# Substitutions in an antibody Fv modelled against a CaMKII alpha-like protein

The target was calcium/calmodulin-dependent protein kinase type II alpha chain-like, from Endopterygota.

Target sequence: MAVPMACTRFSDNYDLKEELGKGAFSVVRRCVQKSTGLEFAAKIINTKKLSARDFQKLEREARICRKLQHPNIVRLHDSIQEENFHYLVFDW

Starting Fv, numbered sequentially along each chain: VH: EVQLVESGGGLVQPGGSLRLSCAASEFPFRLFDMSWVRQAPGKGLEWVSVISLSGLTDYADSVKGRFTISRDNSKNTLYLQMNSLRAEDTGVYYCARIDVTPFDYWGQGTLVTVSS VL: DIQMTQSPSSLSASVGDRVTITCQASQDIDNDLNWYQQKPGKAPKLLIFDASKLYTGVPSRFSASGSGTDFTFTISSLQPEDIATYYCHQDHSLLSTFGQGTRLEIK

Co-folded model of the target and the binder:
Amino acid sequence: MAVPMACTRFSDNYDLKEELGKGAFSVVRRCVQKSTGLEFAAKIINTKKLSARDFQKLEREARICRKLQHPNIVRLHDSIQEENFHYLVFDW
Amino acid sequence: EVQLVESGGGLVQPGGSLRLSCAASEFPFRLFDMSWVRQAPGKGLEWVSVISLSGLTDYADSVKGRFTISRDNSKNTLYLQMNSLRAEDTGVYYCARIDVTPFDYWGQGTLVTVSS
Amino acid sequence: DIQMTQSPSSLSASVGDRVTITCQASQDIDNDLNWYQQKPGKAPKLLIFDASKLYTGVPSRFSASGSGTDFTFTISSLQPEDIATYYCHQDHSLLSTFGQGTRLEIK
Repeated sequence: MAVPMACTRFSDNYDLKEELGKGAFSVVRRCVQKSTGLEFAAKIINTKKLSARDFQKLEREARICRKLQHPNIVRLHDSIQEENFHYLVFDW
Repeated sequence: EVQLVESGGGLVQPGGSLRLSCAASEFPFRLFDMSWVRQAPGKGLEWVSVISLSGLTDYADSVKGRFTISRDNSKNTLYLQMNSLRAEDTGVYYCARIDVTPFDYWGQGTLVTVSS
Repeated sequence: DIQMTQSPSSLSASVGDRVTITCQASQDIDNDLNWYQQKPGKAPKLLIFDASKLYTGVPSRFSASGSGTDFTFTISSLQPEDIATYYCHQDHSLLSTFGQGTRLEIK
């Protein structure tokens, strides 16, 4: 029997699905919000690989995407910081 | 596999205009920053412009006011509108993807020649 | 603008040799330095990001180190397929810049 992973706020609320893409710092996966069944895209960033400057850039971009509604700006649904990863949850 | 395919290059006279396109596939384009980088014949790489996933843009001083970067997330396409072209704008123009900071995928480039 | 100076401009080495290329920034850029390989007639490819981190799929003979203003790129045992021009690149500012390139040839 495998030892369960510690419960995280992301996994409490979302189920991860297939990979949609991968980059130097991130993996993008489809995810489904447990409470609603709605689909989202999770950009999962390994924060151990980030400098302080890179992290500040991500926080600024997240704030903009959360506030703006524009056809060519992706909307940010949720932003979840955990010990080793940051999850940016974008509209499908 | 990630694909970035540039098009729209060609021969144009000084003072002319061109619009470059970069068709992206096999990754969620809307979630990545994008950039144009150029290379004059026999020369090194020169950054041209960037557009973030949040729509923020910036330009190299050499092209500011003449070039406009844009993106259409519904078409998975990056654009570079180049106006008032000069001989020194001649080169191969690469579309590059940014994941947070580095240019982690590059297209094969499209040649722009500005000549009388 | 942050200026990036590579040394040497070109070099020739034998298969199996250790190759070292350096890059100097005109101001402190922390670890915001990347290395790209461009083979003749091809687009550049990312090898190393954040000064020392190896990109996925890049052979372990490639490595790099440095911070601040002085950066080093190393190929531990040169292979024939490593013929290319190598560029350093700072992304510390939005006005990112490249070094002038180092052309590597096999002797």

All structures and binding effects were computed, and no design was made or tested.

Round 1. VH R30L with VL D32S/F49L/Y55R lowered computed binding, and the starting design remained the parent sequence. VH Leu30 still lay against target Val74 but could not replace the arginine's hydrogen bond to the backbone of target Asp91. VL positions 49 and 55 both lost contact with target Ala24. These losses may have outweighed the removal of VL Asp32 from beside the like-charged target Asp54.

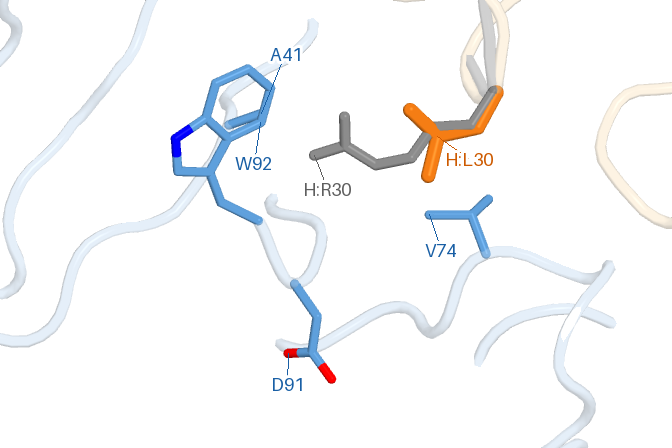
VH R30L near target Val74 and Asp91, with the old side chain gray, the new one orange and the target's residues blue. In every panel, a dashed line is a polar contact in that particular model; only those that persist from model to model count as bonds in the text.

Round 2. VH S54Q, in CDR-H2, was predicted to bind more weakly and was dropped. Serine had hydrogen-bonded to Glu61 on a target helix, whereas glutamine bonded to that residue's backbone and rested against target Ile64 and Cys65. The bond from VH Ser52 to target Glu61 and the salt bridge from VH Asp33 to target Lys57 also disappeared. The longer side chain probably disturbed a polar network that suited a small hydroxyl.

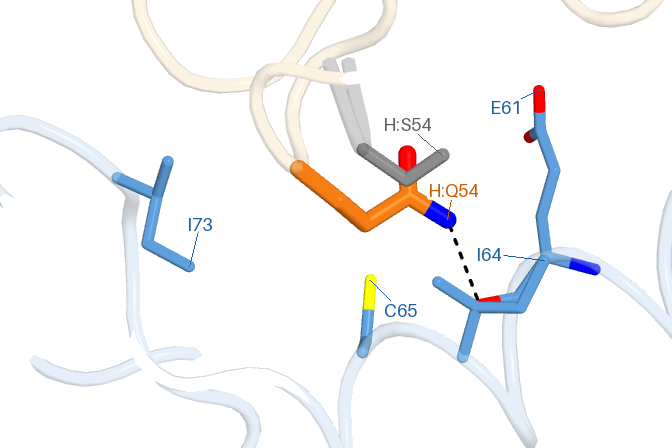
VH S54Q beside target Glu61, Ile64 and Cys65.

Round 3. With VH R30N/D99T and VL D32N/H92D, predicted affinity fell sharply, and the set was discarded. The variant could not be placed reliably on the target. In the parent sequence, Asp99 of CDR-H3 had accepted hydrogen bonds from the backbone of target Ala24, Phe25 and Ser26, bonded to the Ser26 side chain and paired with target Lys43. Losing that carboxylate was a plausible cause, although it was not tested alone.

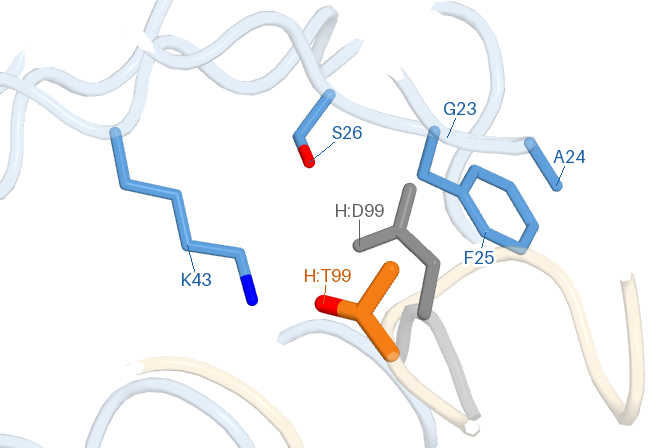
VH D99T laid onto the parent pose, with target Gly23 to Ser26 and Lys43.

Round 4. VH F27Y/D99N/D104S with VL D32L had a strongly negative predicted effect and was not kept. Again, no dependable binding mode emerged. Asparagine resembles aspartate in shape but lacks the charge that suits a row of backbone NH groups, and VH Asp104 had also bonded to the backbone of target Ala24. Removing both acids may have released this target loop.

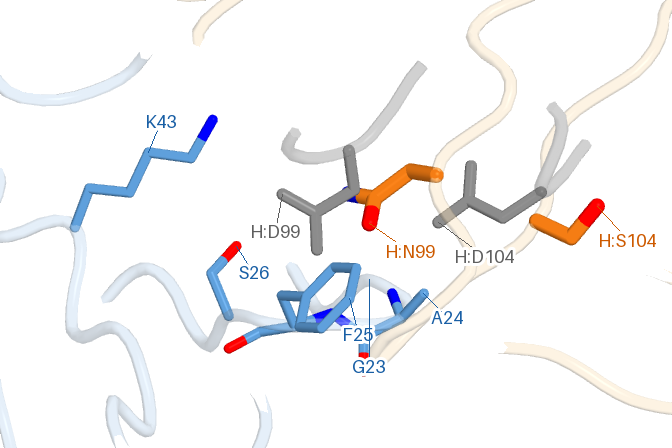
VH D99N/D104S laid onto the parent pose, with target Gly23 to Ser26 and Lys43.

Round 5. Computed binding went down steeply with VH P28T/L53V/S54F and VL H92D, leaving the parent sequence unchanged. VH Thr28 gave up the proline's packing on target Leu20 and Val28. VH Phe54 reached target Cys65 and Phe90, but the hydrogen bonds from VH positions 52 and 54 to target Glu61 were lost, as was the VH Asp33 salt bridge. A new ion pair between VL Asp92 and target Arg53 apparently could not compensate.

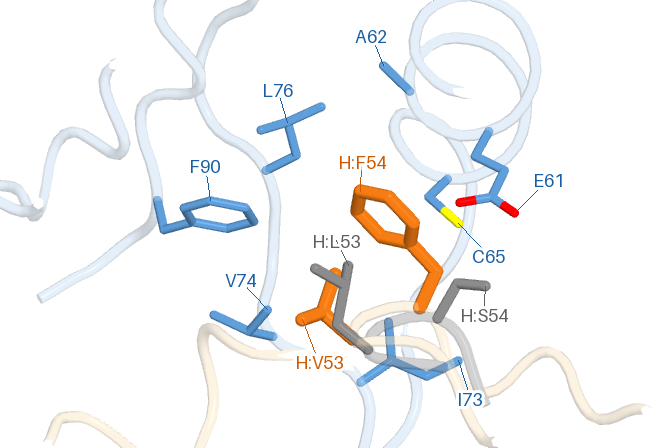
VH S54F/L53V near target Glu61, Cys65, Val74 and Phe90.

Round 6. The variant carrying VH F32Y and VL D30S was expected to be a weaker binder and was set aside. VH position 32 touched target Val28 with either ring, and VL position 30 had no lasting contact before or after. Elsewhere, VH Asp99 lost its salt bridge to target Lys43, and VH Val100 left target Leu58. The added hydroxyl may have shifted CDR-H3, but the local contacts did not explain the result.

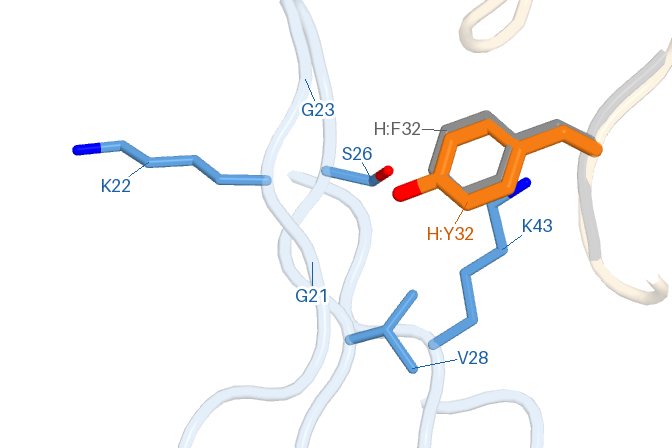
VH F32Y near target Gly23, Val28 and Lys43.

Round 7. VH L56I with VL L94D raised predicted affinity and became the parent sequence. VH Ile56 preserved the contact with target Ile64. In CDR-L3, Leu94 had only grazed target Arg53, whereas aspartate formed a salt bridge with it. VH Thr101 also gained contact with target Asp54. An acid was a reasonable match for this basic patch, but neither substitution could be credited separately.

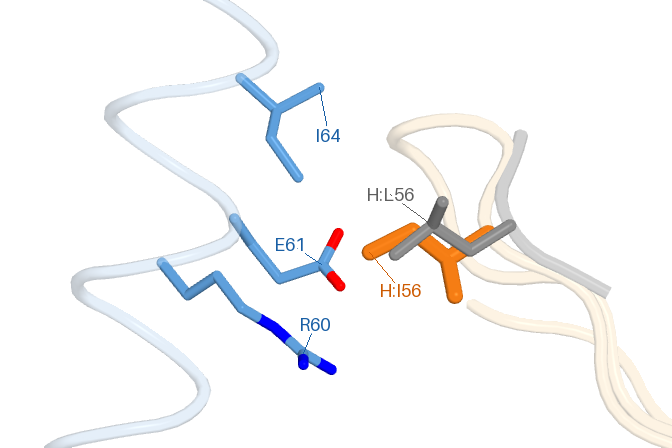
VH L56I near target Arg60, Glu61 and Ile64.

Round 8. VH S52K was predicted to bind more tightly and was carried forward. The serine's hydrogen bond to target Glu61 gave way to a salt bridge, with the lysine also lying along the glutamate. Charge complementarity and added packing were the likely benefits. VH Arg71 gained a backbone hydrogen bond to target Asn72, and VL His92 gained bonds to target Arg53 and Lys57. The contacts formed by VH Ile56 and VL Asp94 in the previous round lapsed.

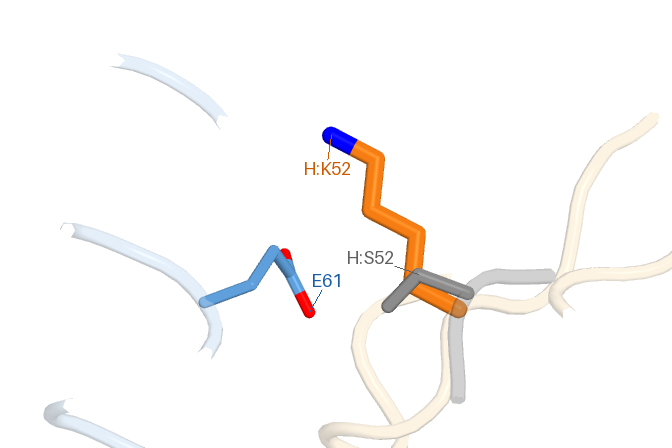
VH S52K beside target Glu61.

Round 9. The predicted effect of VH P102V with VL F49L/K53R/D91E was positive, and all four entered the parent sequence. VH Val102 and VL Leu49 both kept contact with target Phe25. VL Arg53 lay against target Lys49 in place of a hydrogen bond to its backbone, and VL Glu91 remained near the like-charged target Asp54. Several polar contacts were lost, including the salt bridge from VH Asp99 to target Lys43, so the contacts offered no clear reason for the gain.

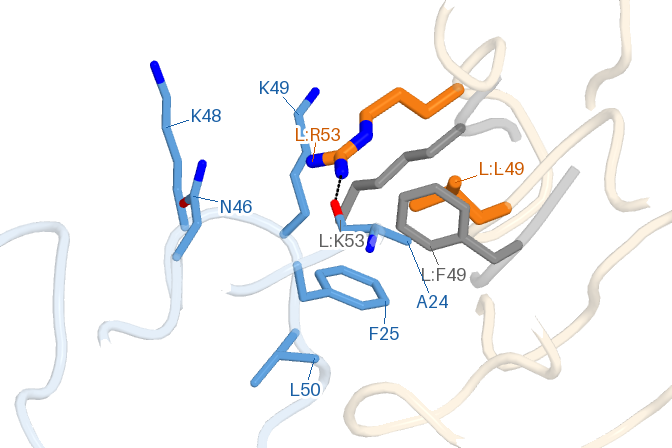
VL K53R/F49L near target Ala24, Phe25 and Lys49.

Round 10. VH D99T/V100L was expected to be a much weaker binder and was rejected. VH Thr99 still touched target Gly23, Ala24 and Phe25 but made none of the aspartate's hydrogen bonds. VH Leu100 traded target Ile45 for Leu58, while VH Val102 and VL Asp50 came away from target Phe25. Packing alone seemed unable to replace the carboxylate, though the larger leucine may have contributed.

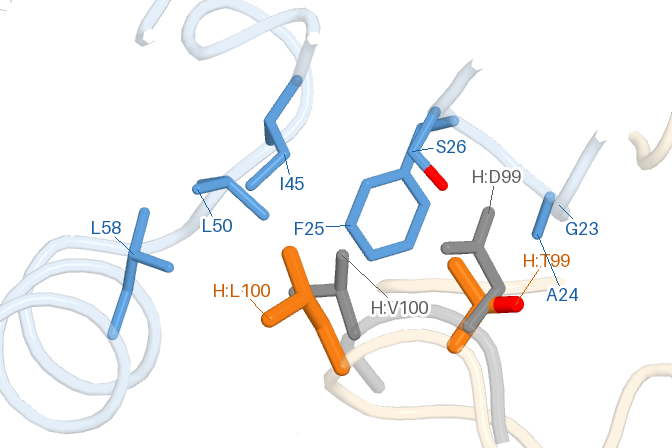
VH D99T/V100L with target Gly23 to Ser26, Ile45, Leu50 and Leu58.

Round 11. Predicted affinity dropped markedly with VH L31E/S54G/D104E and VL R53H, and none was retained. VH Glu31 lost target Val74 and brought a charge against the nonpolar target Val28 and Phe90, where burial was probably costly. VH Gly54 had no hydroxyl to offer target Glu61, and the VH framework lost backbone bonds to target Asn72. VH Glu104 preserved the bond to target Ala24, while VL His53 only brushed target Lys49.

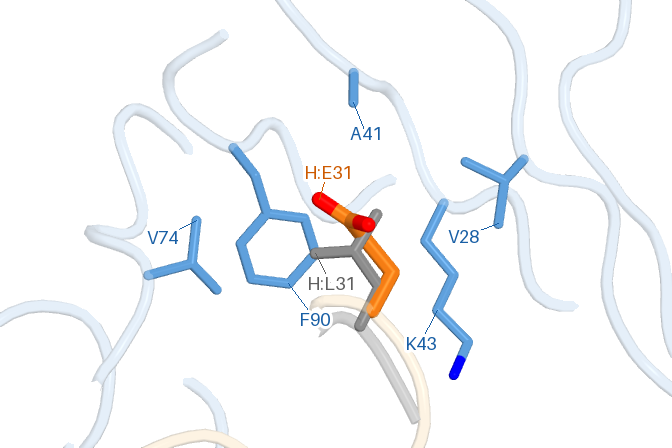
VH L31E near target Val28, Lys43, Val74 and Phe90.

Round 12. VH R97Y/D99L/V100W with VL D94N sent computed binding far down, so the parent sequence stood. The complex was too uncertain for new contacts to be assigned. The set removed VH Arg97, which had bonded to the backbone of target Lys22, along with the VH Asp99 carboxylate. It also put a bulky ring where VH Val100 had fitted among target Phe25, Ile45 and Leu50. Any of these could have dislodged CDR-H3.

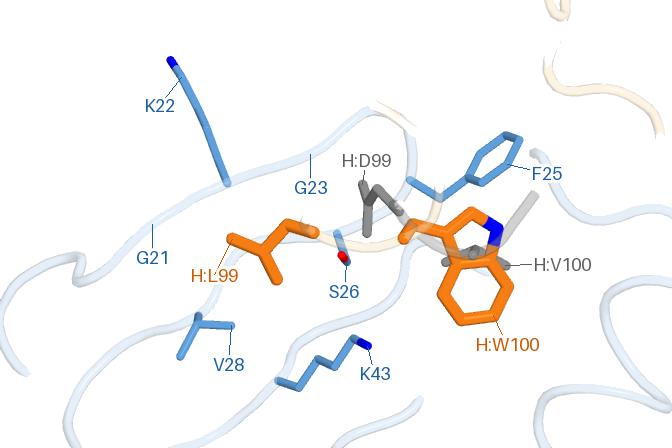
VH D99L/V100W near target Gly23, Phe25, Ser26 and Lys43.

Round 13. VH F27Y with VL D94M left computed binding essentially unchanged and was not adopted. Either ring at VH position 27 only skimmed target Leu20. VL Asp94, by then paired with target Lys57, gave way to a methionine with no persistent contact. This suggested that the salt bridge was dispensable in this parent sequence.

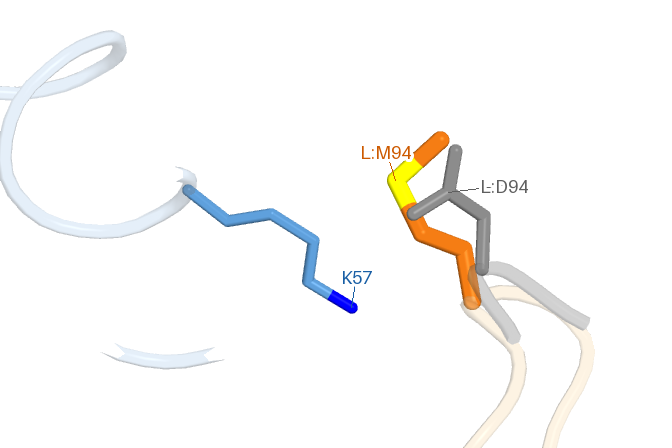
VL D94M near target Lys57.

Round 14. For VH L53A/I56Y/T101L with VL L49S, the predicted effect was negative, and the parent sequence was kept. VH Ala53 no longer reached target Phe90 as leucine had, and VH Tyr56 found no stable partner. VH Leu101 added contact with target Lys57, and VL Ser49 still touched target Phe25. The smaller side chains at VH 53 and VL 49 may have covered the two target rings less well.

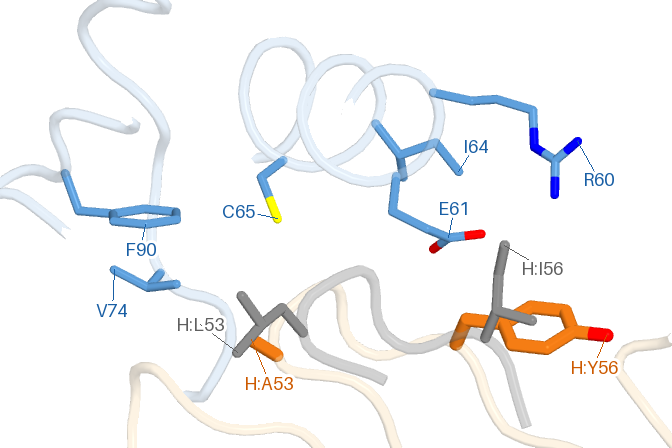
VH L53A/I56Y near target Glu61, Ile64, Val74 and Phe90.

Round 15. The variant with VH D99G and VL D32L/L49F/Y55I was predicted to bind far more weakly and was discarded. VH Gly99 lost every hydrogen bond to the target loop and scarcely met target Phe25. VL Leu32 exchanged a hydrogen bond to target Ser51 for packing on target Arg53, and VL Ile55 had little contact with target Ala24. The missing carboxylate was again the likeliest cause.

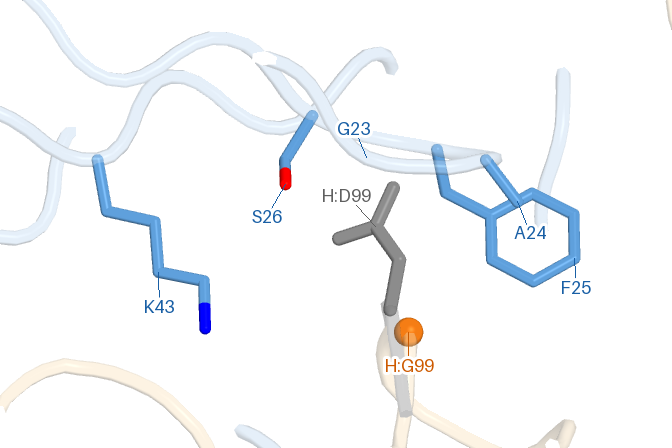
VH D99G with target Gly23 to Ser26 and Lys43.

The best design came from round 9 and carried VH S52K/L56I/P102V and VL F49L/K53R/D91E/L94D. Its interface was modelled with confidence, and it was predicted to bind far more tightly than the starting Fv.

Final sequence: VH: EVQLVESGGGLVQPGGSLRLSCAASEFPFRLFDMSWVRQAPGKGLEWVSVIKLSGITDYADSVKGRFTISRDNSKNTLYLQMNSLRAEDTGVYYCARIDVTVFDYWGQGTLVTVSS VL: DIQMTQSPSSLSASVGDRVTITCQASQDIDNDLNWYQQKPGKAPKLLILDASRLYTGVPSRFSASGSGTDFTFTISSLQPEDIATYYCHQEHSDLSTFGQGTRLEIK

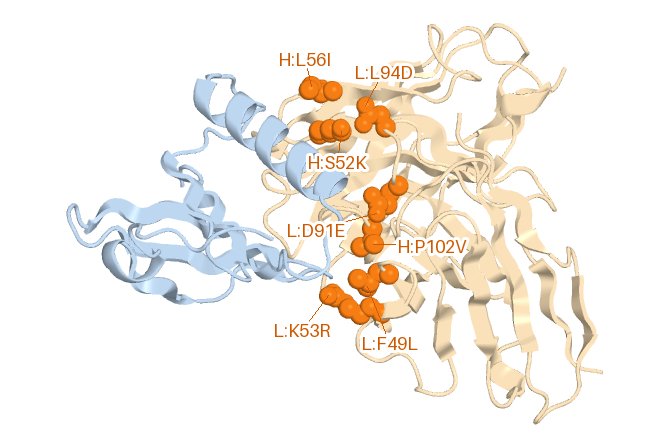
The final complex, with the target pale blue, the Fv pale orange and the side chains that differ from the start as orange spheres.

Above all, the predictions favored aspartate at VH 99, hydrogen-bonded to the target loop from Ala24 to Ser26. Every variant lacking it fared far worse, although each carried other substitutions. Around it, the best design held the target backbone through VH Arg97 and Asp104 and surrounded target Phe25 with aliphatic VH Val100, VH Val102 and VL Leu49. Nonpolar VH Pro28, Leu31, Phe32 and Leu53 covered the patch formed by target Leu20, Val28, Val74 and Phe90.

Near target Glu61, single substitutions supported lysine at VH 52, although only its packing persisted in the final model, and serine over glutamine at VH 54. An acid at VL 94 appeared optional. The predictions argued against replacing VH Asp99 or enlarging VH Ser54 and, less directly, against putting a charge at VH 31 or shrinking the side chains that covered the nonpolar patch.